The starting design is a nanobody modelled against dUTP diphosphatase, and it meets the enzyme with all three CDRs and part of its framework. The sequences are as follows.

Target: MKKIDYTLLDGQTYQLEFKGGYGHSVGIDVALAEDVELHYGEFKICSLGFTMKVPDGYKADLRPRSSTFKTWGVIQANHLGLFEPSYSSTQDCWAIPLFRPLDYIALQQLAVGDKSILDDVLVIPKGTRIGQIEIFKAQDEIELNCMSNEEYQKKYPNVRGGFGSTGTK

Starting nanobody: DVQLVESGGGVVQPGGSLRLSCVASGYISNIRVVGWYRQAPGKEREKVAHIIYSGKTNYADSAKGRFTISRDESKNTVYLQMNSLRPEDTAAYYCRALRHPERKSYWGQGTLVTVSS

Modelled complex:
């Protein structure tokens, strides 16, 4: 079993927990290190209050929990965070970029002339489980070789076919 | 549901002070933000200040240095202390509460502040 070292930063006390096994989440829940305030249309890089040494030859992906948008109305702005072994010092605090899009409720209020809705602030409390990380083995070392189109055509002449070749079934 | 009742408005001279109160009653669970908004005649409603459940405060530029938002948890009351009042502070002032994560909001009825020229 591979051990992964991490440390809490800025006085955080929550613990990372991997439950594992059938019927449990496949990721490690992560939480906000401080209250997050977001107005509509606002983006913030939000501290998770830890750093981790991802093992050499591995990578970590940070993604939202399935409930993040439904519960809080925010999205992870970069869709997926990639963390590599070099981002592991006590000055490399892991963070999640959160964006609060306009929703149809806000748009309805603007349509009836109430622009003050844009001044409402969303507060997501410190300790909210806002995302999850997964640890993966990284791809093997590769070398990219750009061939001339002509040489490529000669070497790989067979057409797979694509778009529409599988039908609409 | 939560009900919000404002009080403390009135007529004051320029340079004067007023303290507005917003008393919350009913179901206060998950009220995360309480703010003061104002609407002057012919103008859009705008936020003046807010206080979040942790006690952290935020002020509009027009209020900074002159207004103070605070709360008394024992009375479910949020205050807006307004000092050095100017004629442009004349407006109806409204209390607004935001419930998260339920994403619900509530307005009070408003209280009038008039700063006489």
């Amino acid at each position: 079993m591979k051990k992964i070292d991490y440390t809490l930063l800025d006085g955080q006390t929550y613990q990372l927990e991997f439950k594992g096994g059938y019927g449990h989440s496949v990721g490690i829940d992560v939480a906000l290190a401080e209250d997050v305030e977001l107005h509509y249309g606002e983006f913030k890089i939000c501290s998770l209050g830890f750093t981790m040494k991802v093992p050499d030859g591995y990578k970590a992906d940070l993604r939202p929990r399935s409930s993040t948008f439904k519960t809080w109305g925010v999205i992870q702005a970069n869709h997926l965070g990639l963390f590599e072994p070099s981002y592991s010092s006590t000055q490399d605090c892991w963070a999640i970029p959160l964006f609060r899009p306009l929703d149809y409720i806000a748009l309805q209020q603007l349509a009836v002339g109430d622009k003050s809705i844009l001044d409402d602030v969303l507060v997501i409390p410190k300790g909210t489980r806002i995302g999850q990380i997964e640890i993966f083995k990284a791809q093997d070392e590769i070398e990219l070789n750009c061939m001339s189109n002509e040489e490529y055509q000669k070497k790989y002449p067979n057409v797979r076919g694509g778009f529409g070749s599988t039908g609409t079934k | 549901d939560v009900q919000l009742v404002e009080s403390g408005g009135g007529v004051v001279q320029p340079g004067g002070s007023l303290r507005l109160s917003c008393v919350a009653s009913g179901y206060i669970s998950n009220i995360r933000v309480v703010g003061w908004y104002r609407q002057a005649p012919g103008k859009e409603r705008e936020k003046v200040a807010h206080i979040i459940y942790s006690g952290k405060t935020n002020y509009a530029d027009s209020a900074k240095g002159r207004f103070t938002i605070s709360r008394d948890e024992s009375k479910n009351t949020v205050y807006l202390q307004m000092n050095s009042l100017r004629p442009e502070d004349t407006a109806a002032y409204y209390c607004r509460a935001l419930r998260h994560p339920e994403r619900k909001s509530y307005w009070g009825q408003g209280t009038l502040v008039t700063v006489s020229s």

Numbering runs sequentially along each chain, with no antibody scheme. The nanobody lies across the target's Asp119 to Pro125 stretch. CDR1 and CDR2 cover its nonpolar side chains, while CDR2 also reaches the target's Asp35 and Glu37. CDR3 runs from the target's Asp120 to the helix carrying Lys70, Thr71 and Trp72, and the framework meets target His39, Ser116, Asp119 and Asp120.

All structures here, and all verdicts on whether binding rises, falls or holds, come from computation rather than measurement. Each variant is compared with the template, meaning the best design so far, and mutations are always in the nanobody.

His100→Met, in CDR3, scores far below the starting design. The histidine rests against the target's Leu122 and Val123, whereas the methionine variant cannot be placed reliably. Despite those greasy neighbors, the site may need a side chain that can hydrogen bond.

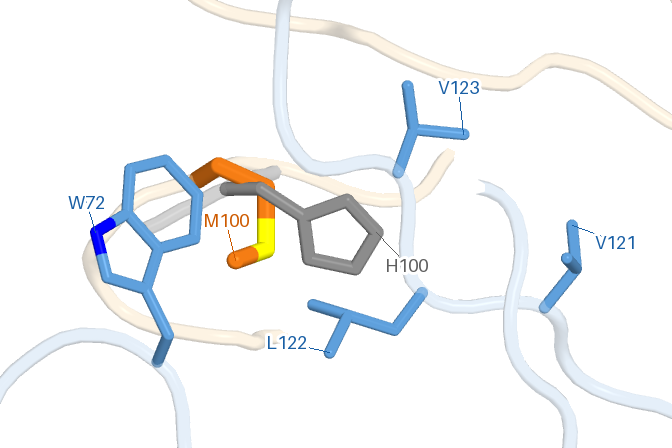
His100→Met overlaid on the template's pose near target Trp72 and Val121 to Val123, with the old side chain gray, the new one orange and target residues blue. These views use one predicted model apiece and draw its polar contacts as dashes; some don't hold up in repeat predictions, and the text doesn't count them.

Arg32→Leu + His100→Gln is predicted to bind better and becomes the template. In CDR1, Arg32 only grazes the target's Val123 and Pro125, while leucine settles against the proline ring. Gln100 stays against target Leu122 and hydrogen bonds to the backbone of Val121 and Val123, as an amide is well suited to do along an exposed strand. Nanobody His50 also gains a hydrogen bond to target Glu37, and Arg103 a contact with target Ile105. Either mutation, or both, could account for the gain.

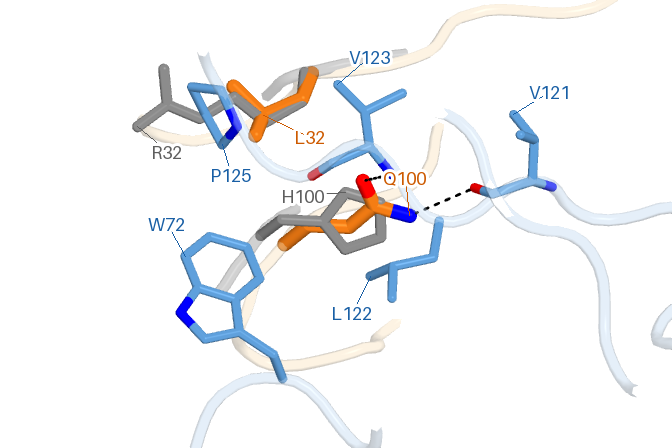
Arg32→Leu + His100→Gln with target Trp72, Val121, Leu122, Val123 and Pro125.

Asn58→Arg, in CDR2, scores about level with the template, which stays. Asparagine has no lasting target contact, and arginine forms a salt bridge with target Glu37. However, nanobody Arg103 loses its hydrogen bond to the target's Lys70 backbone. An exposed ion pair may barely repay the cost of displacing water.

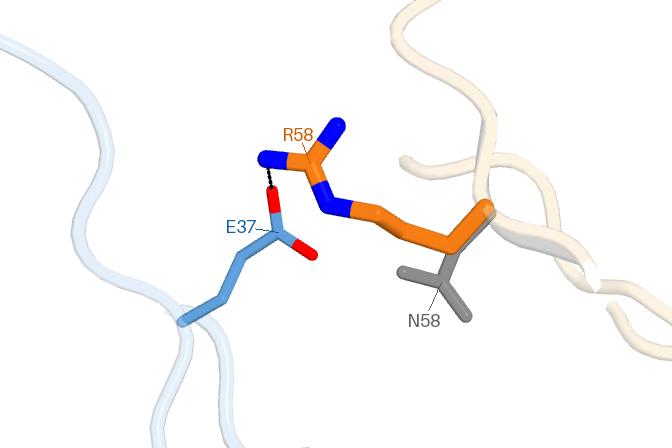
Asn58→Arg beside target Glu37.

Leu32→Pro is strongly disfavored by the calculation. The contact with target Pro125 disappears, leaving only a brush with Val123. Nanobody Tyr37 and Arg96 lose contacts with target Asp120, and Arg103 its bond to target Lys70. Proline's short reach and constrained backbone probably disturb how the nanobody sits.

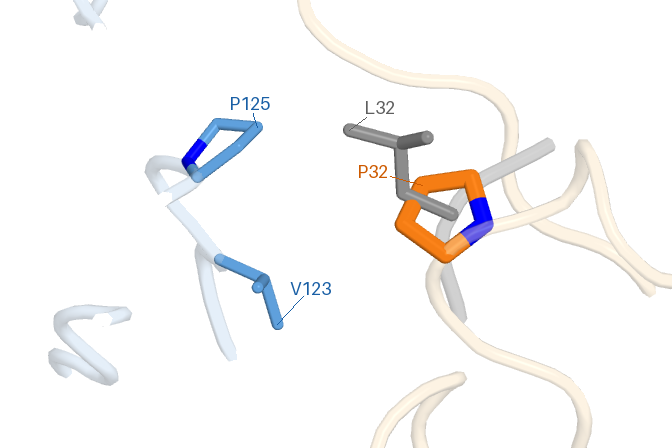
Leu32→Pro with target Val123 and Pro125.

Tyr53→Val, in CDR2, is predicted to bind worse. Tyrosine hydrogen bonds to the target's Asp35 and lies across Asp35, Val123 and Pro125. Valine holds none of these steadily, presumably being too short and lacking a polar tip, and several contacts farther away also lapse.

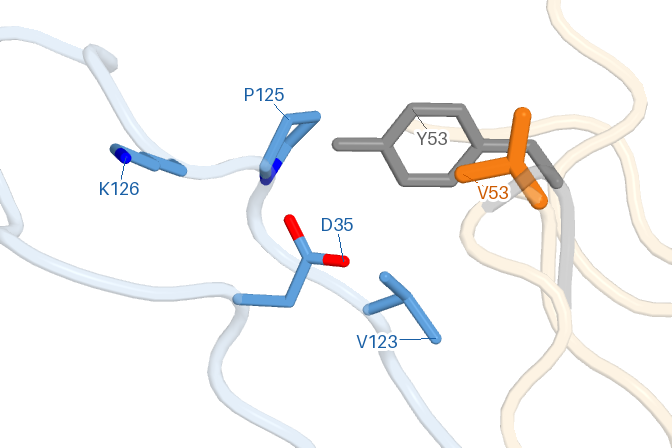
Tyr53→Val with target Asp35, Val123, Pro125 and Lys126.

Tyr53→Leu scores far below the template. No dependable pose emerges to compare with tyrosine's hold on target Asp35, Val123 and Pro125. A longer aliphatic chain appears to be no substitute for the ring and hydroxyl, though the contacts cannot explain why it fares worse than valine.

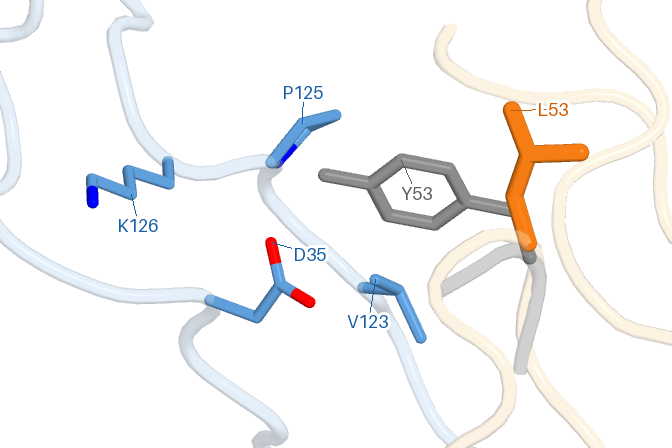
Tyr53→Leu with target Asp35, Val123, Pro125 and Lys126.

Leu98→Val, in CDR3, is predicted to destabilize the complex. Leucine leans on target Asp120, which the shorter valine hardly reaches. Nanobody Tyr37 loses its hydrogen bond to that aspartate and Arg103 its bond to target Lys70. A new salt bridge from nanobody Arg45 to target Asp114 apparently does not compensate.

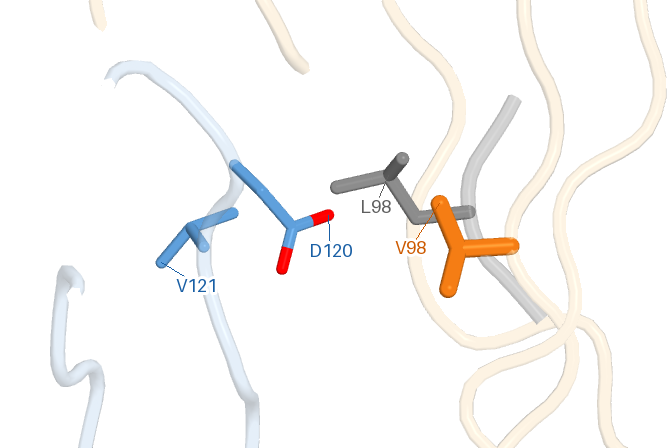
Leu98→Val with target Asp120 and Val121.

Ser54→Arg + Ser105→Thr is heavily disfavored by the calculation. In CDR2, the serine's hydrogen bond to target Asp35 becomes a salt bridge. In CDR3, position 105 goes from no steady contact to skimming target Asp120, while nanobody Tyr37 and Arg96 lose contacts with that residue. Arginine's bulk may shift the interface, but the two mutations cannot be separated here.

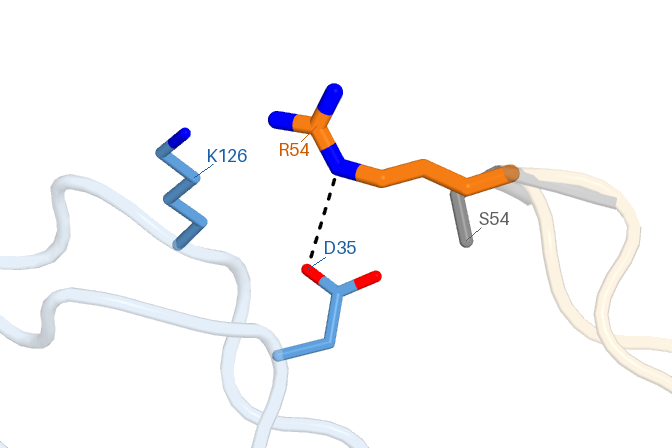
Ser54→Arg with target Asp35 and Lys126.

With Leu98→Ile, predicted binding is much worse. Where leucine sits firmly against target Asp120, isoleucine only brushes it and Val121. Nanobody Tyr37 and Arg96 again lose Asp120 contacts, and Glu44 loses a salt bridge to target Lys115, although Gln100 and Arg103 pick up contacts along the strand. Isoleucine matches leucine in size but branches near the backbone like valine, so shape probably matters here.

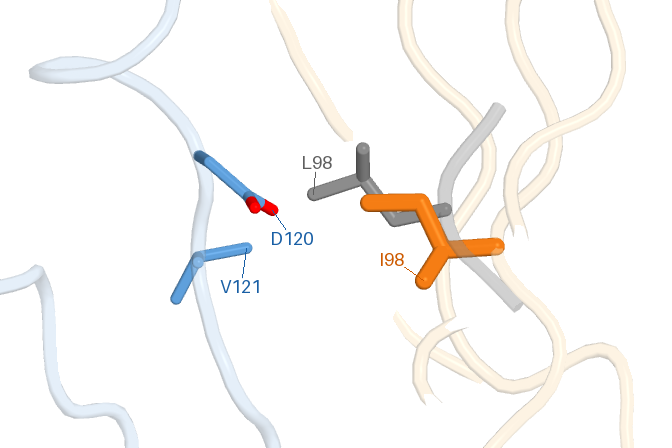
Leu98→Ile with target Asp120 and Val121.

Ser54→Tyr lands far below the template's score. Serine hydrogen bonds to target Asp35, but the tyrosine variant finds no convincing binding position. Both residues carry a hydroxyl, which suggests that the ring is too large or puts that group in the wrong place.

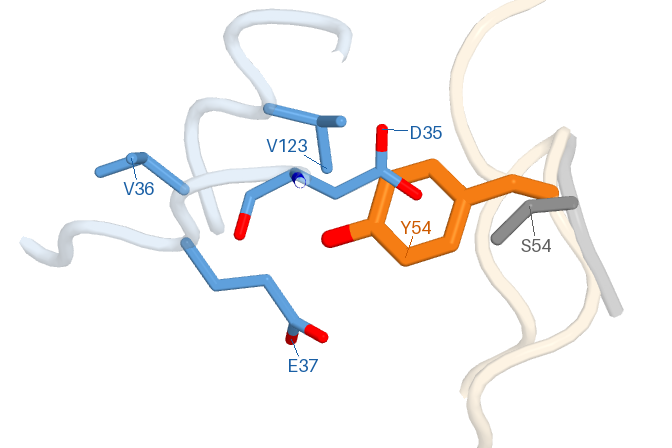
Ser54→Tyr overlaid on the template's pose near target Asp35, Val36, Glu37 and Val123.

Lys56→Thr, in CDR2, is favored by the calculation and joins the template. Lysine forms a salt bridge with target Glu37, whereas threonine scarcely contacts it, so the contacts do not explain the gain. Possibly the flexible lysine costs more to immobilize than the bridge returns.

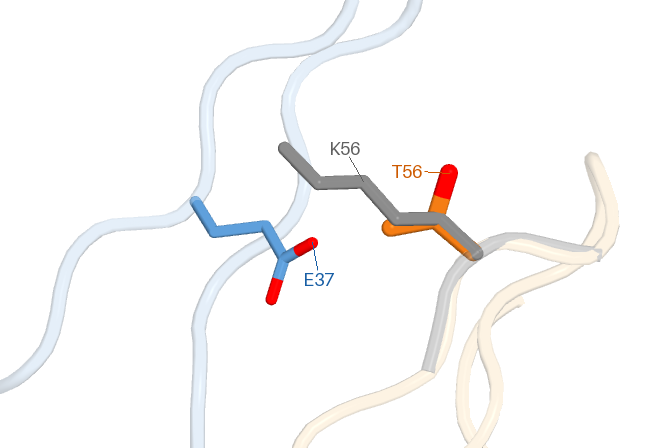
Lys56→Thr beside target Glu37.

His50→Arg + Ser54→Lys, both in CDR2, is predicted to destabilize the complex severely. Arg50 stays against target Val121 but trades histidine's hydrogen bond to Glu37 for bonds to target His39 and the Asp119 backbone. Lys54 replaces serine's hydrogen bond to target Asp35 with a salt bridge. Meanwhile, nanobody Lys47 loses target His39, Val33 loses target Val123, and Tyr37 loses its bond to target Asp120. The long side chains may displace existing partners, though neither can be blamed alone.

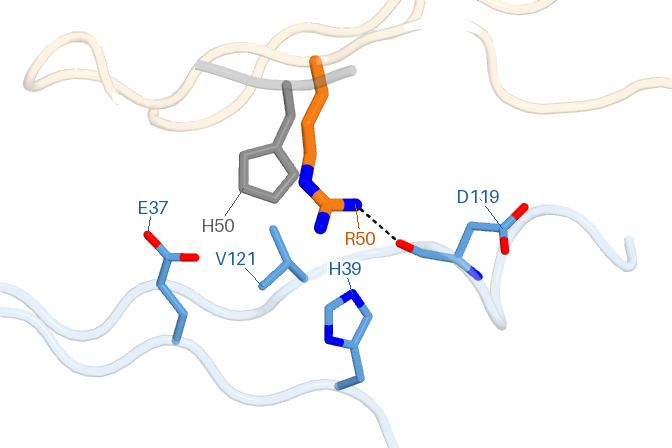
His50→Arg with target Glu37, His39, Asp119 and Val121.

Leu32→Tyr scores far lower than the template. Tyrosine lies against target Pro125 as leucine does, and the only loss is a backbone hydrogen bond between nanobody Lys47 and target Asp119. That hardly explains so large a drop, although the bigger ring may fit poorly.

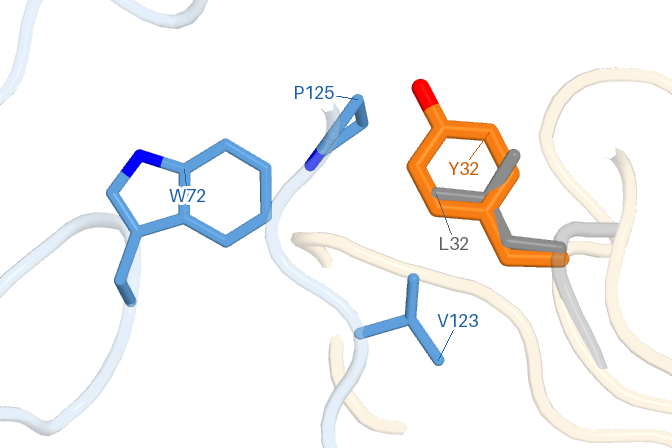
Leu32→Tyr with target Trp72, Val123 and Pro125.

Asn58→Arg, now on the template carrying Thr56, leaves predicted binding essentially unchanged and is not kept. Arginine again bridges to target Glu37 where asparagine had no steady contact, and this time nanobody Lys47 loses a backbone hydrogen bond to target Asp119. Even with Lys56 gone, pairing a charge with this glutamate seems to add little.

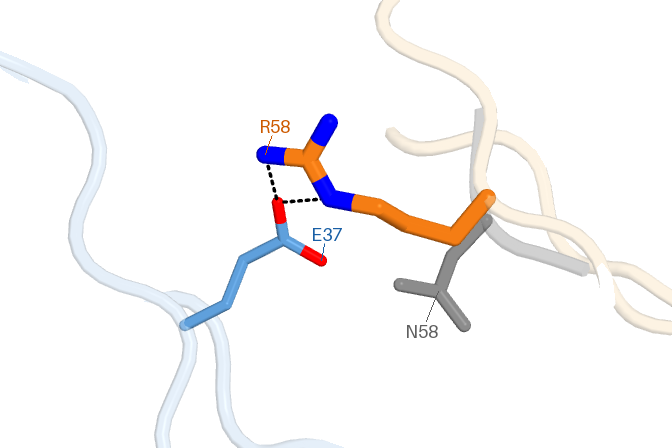
Asn58→Arg on the Thr56 template, beside target Glu37.

Arg96→Lys, in CDR3, is predicted to stabilize the complex and is carried forward. Both side chains lie against target Asp120 and form a salt bridge with it, so the contacts offer no explanation. The slimmer lysine may fit more easily among the nanobody residues gathered around that aspartate.

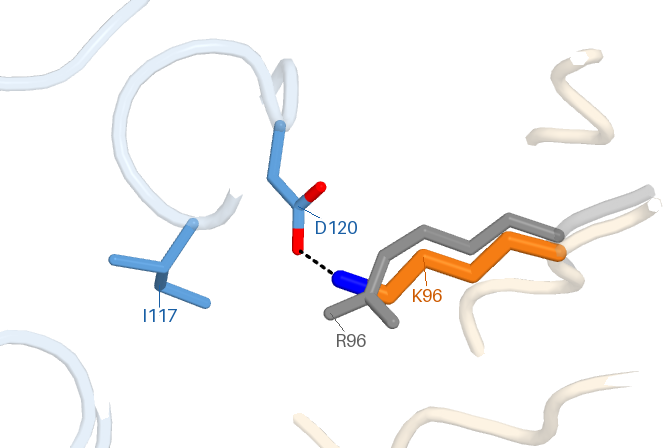
Arg96→Lys with target Ile117 and Asp120.

Ser54→Phe is predicted to bind far worse. Phenylalanine cannot supply serine's hydrogen bond to target Asp35, and the model reaches no trustworthy pose. Every variant with a larger residue here has fared badly, suggesting that the site has room only for something small.

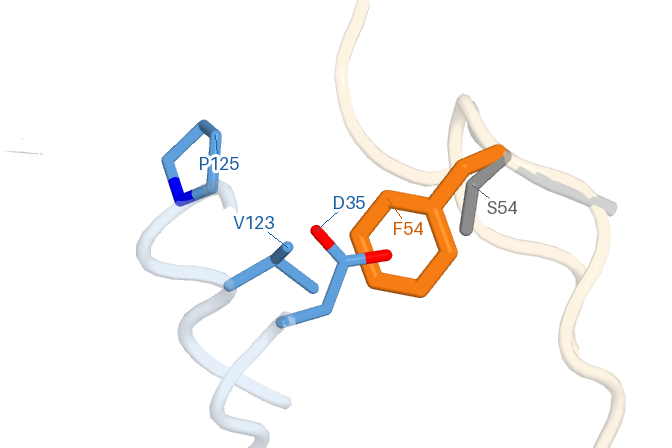
Ser54→Phe overlaid on the template's pose near target Asp35, Val123 and Pro125.

Tyr53→Trp is sharply disfavored by the calculation. Tryptophan preserves the hydrogen bond to target Asp35 and the contacts with Asp35 and Pro125, but misses Val123. Nanobody Lys96 also loses its close packing against target Asp120. Together with valine and leucine, this suggests that the site depends on tyrosine's particular shape as well as its hydrogen bond.

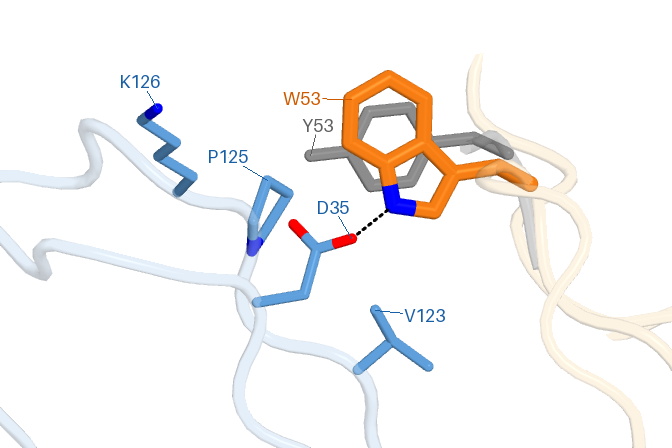
Tyr53→Trp with target Asp35, Val123, Pro125 and Lys126.

The best design overall carries Arg32→Leu + Lys56→Thr + Arg96→Lys + His100→Gln. It scores far above the starting nanobody, and its interface is predicted with confidence.

Final nanobody: DVQLVESGGGVVQPGGSLRLSCVASGYISNILVVGWYRQAPGKEREKVAHIIYSGTTNYADSAKGRFTISRDESKNTVYLQMNSLRPEDTAAYYCKALRQPERKSYWGQGTLVTVSS

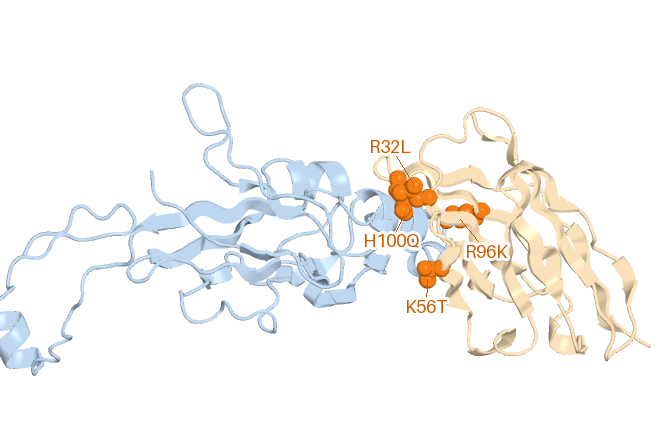
The final complex, with the target pale blue, the nanobody pale orange and the side chains that differ from the start as orange spheres.

The predictions favor a binder that follows the target's Asp120 to Pro125 stretch closely. At target Asp120, they favor nanobody Lys96 for the salt bridge, Leu98 for packing and the untested Tyr37 for a hydrogen bond; contacts with this aspartate weaken in many of the lower-scoring variants. Along the strand, they favor Gln100 bonding to the backbone and Leu32 against target Pro125, with the caveat that these arrived together. At target Asp35, they favor Tyr53, which also covers Val123 and Pro125, beside a small, polar Ser54. Near target Glu37, neutral Thr56 is preferred to lysine.

The calculations argue against bulk at nanobody position 54, valine or isoleucine at 98, proline or tyrosine at 32, methionine at 100, and aliphatic residues or tryptophan at 53. Added salt bridges to the target's Asp35 or Glu37 bring no predicted gain in these variants, so a close fit and well-placed hydrogen bonds look more useful than extra positive charge.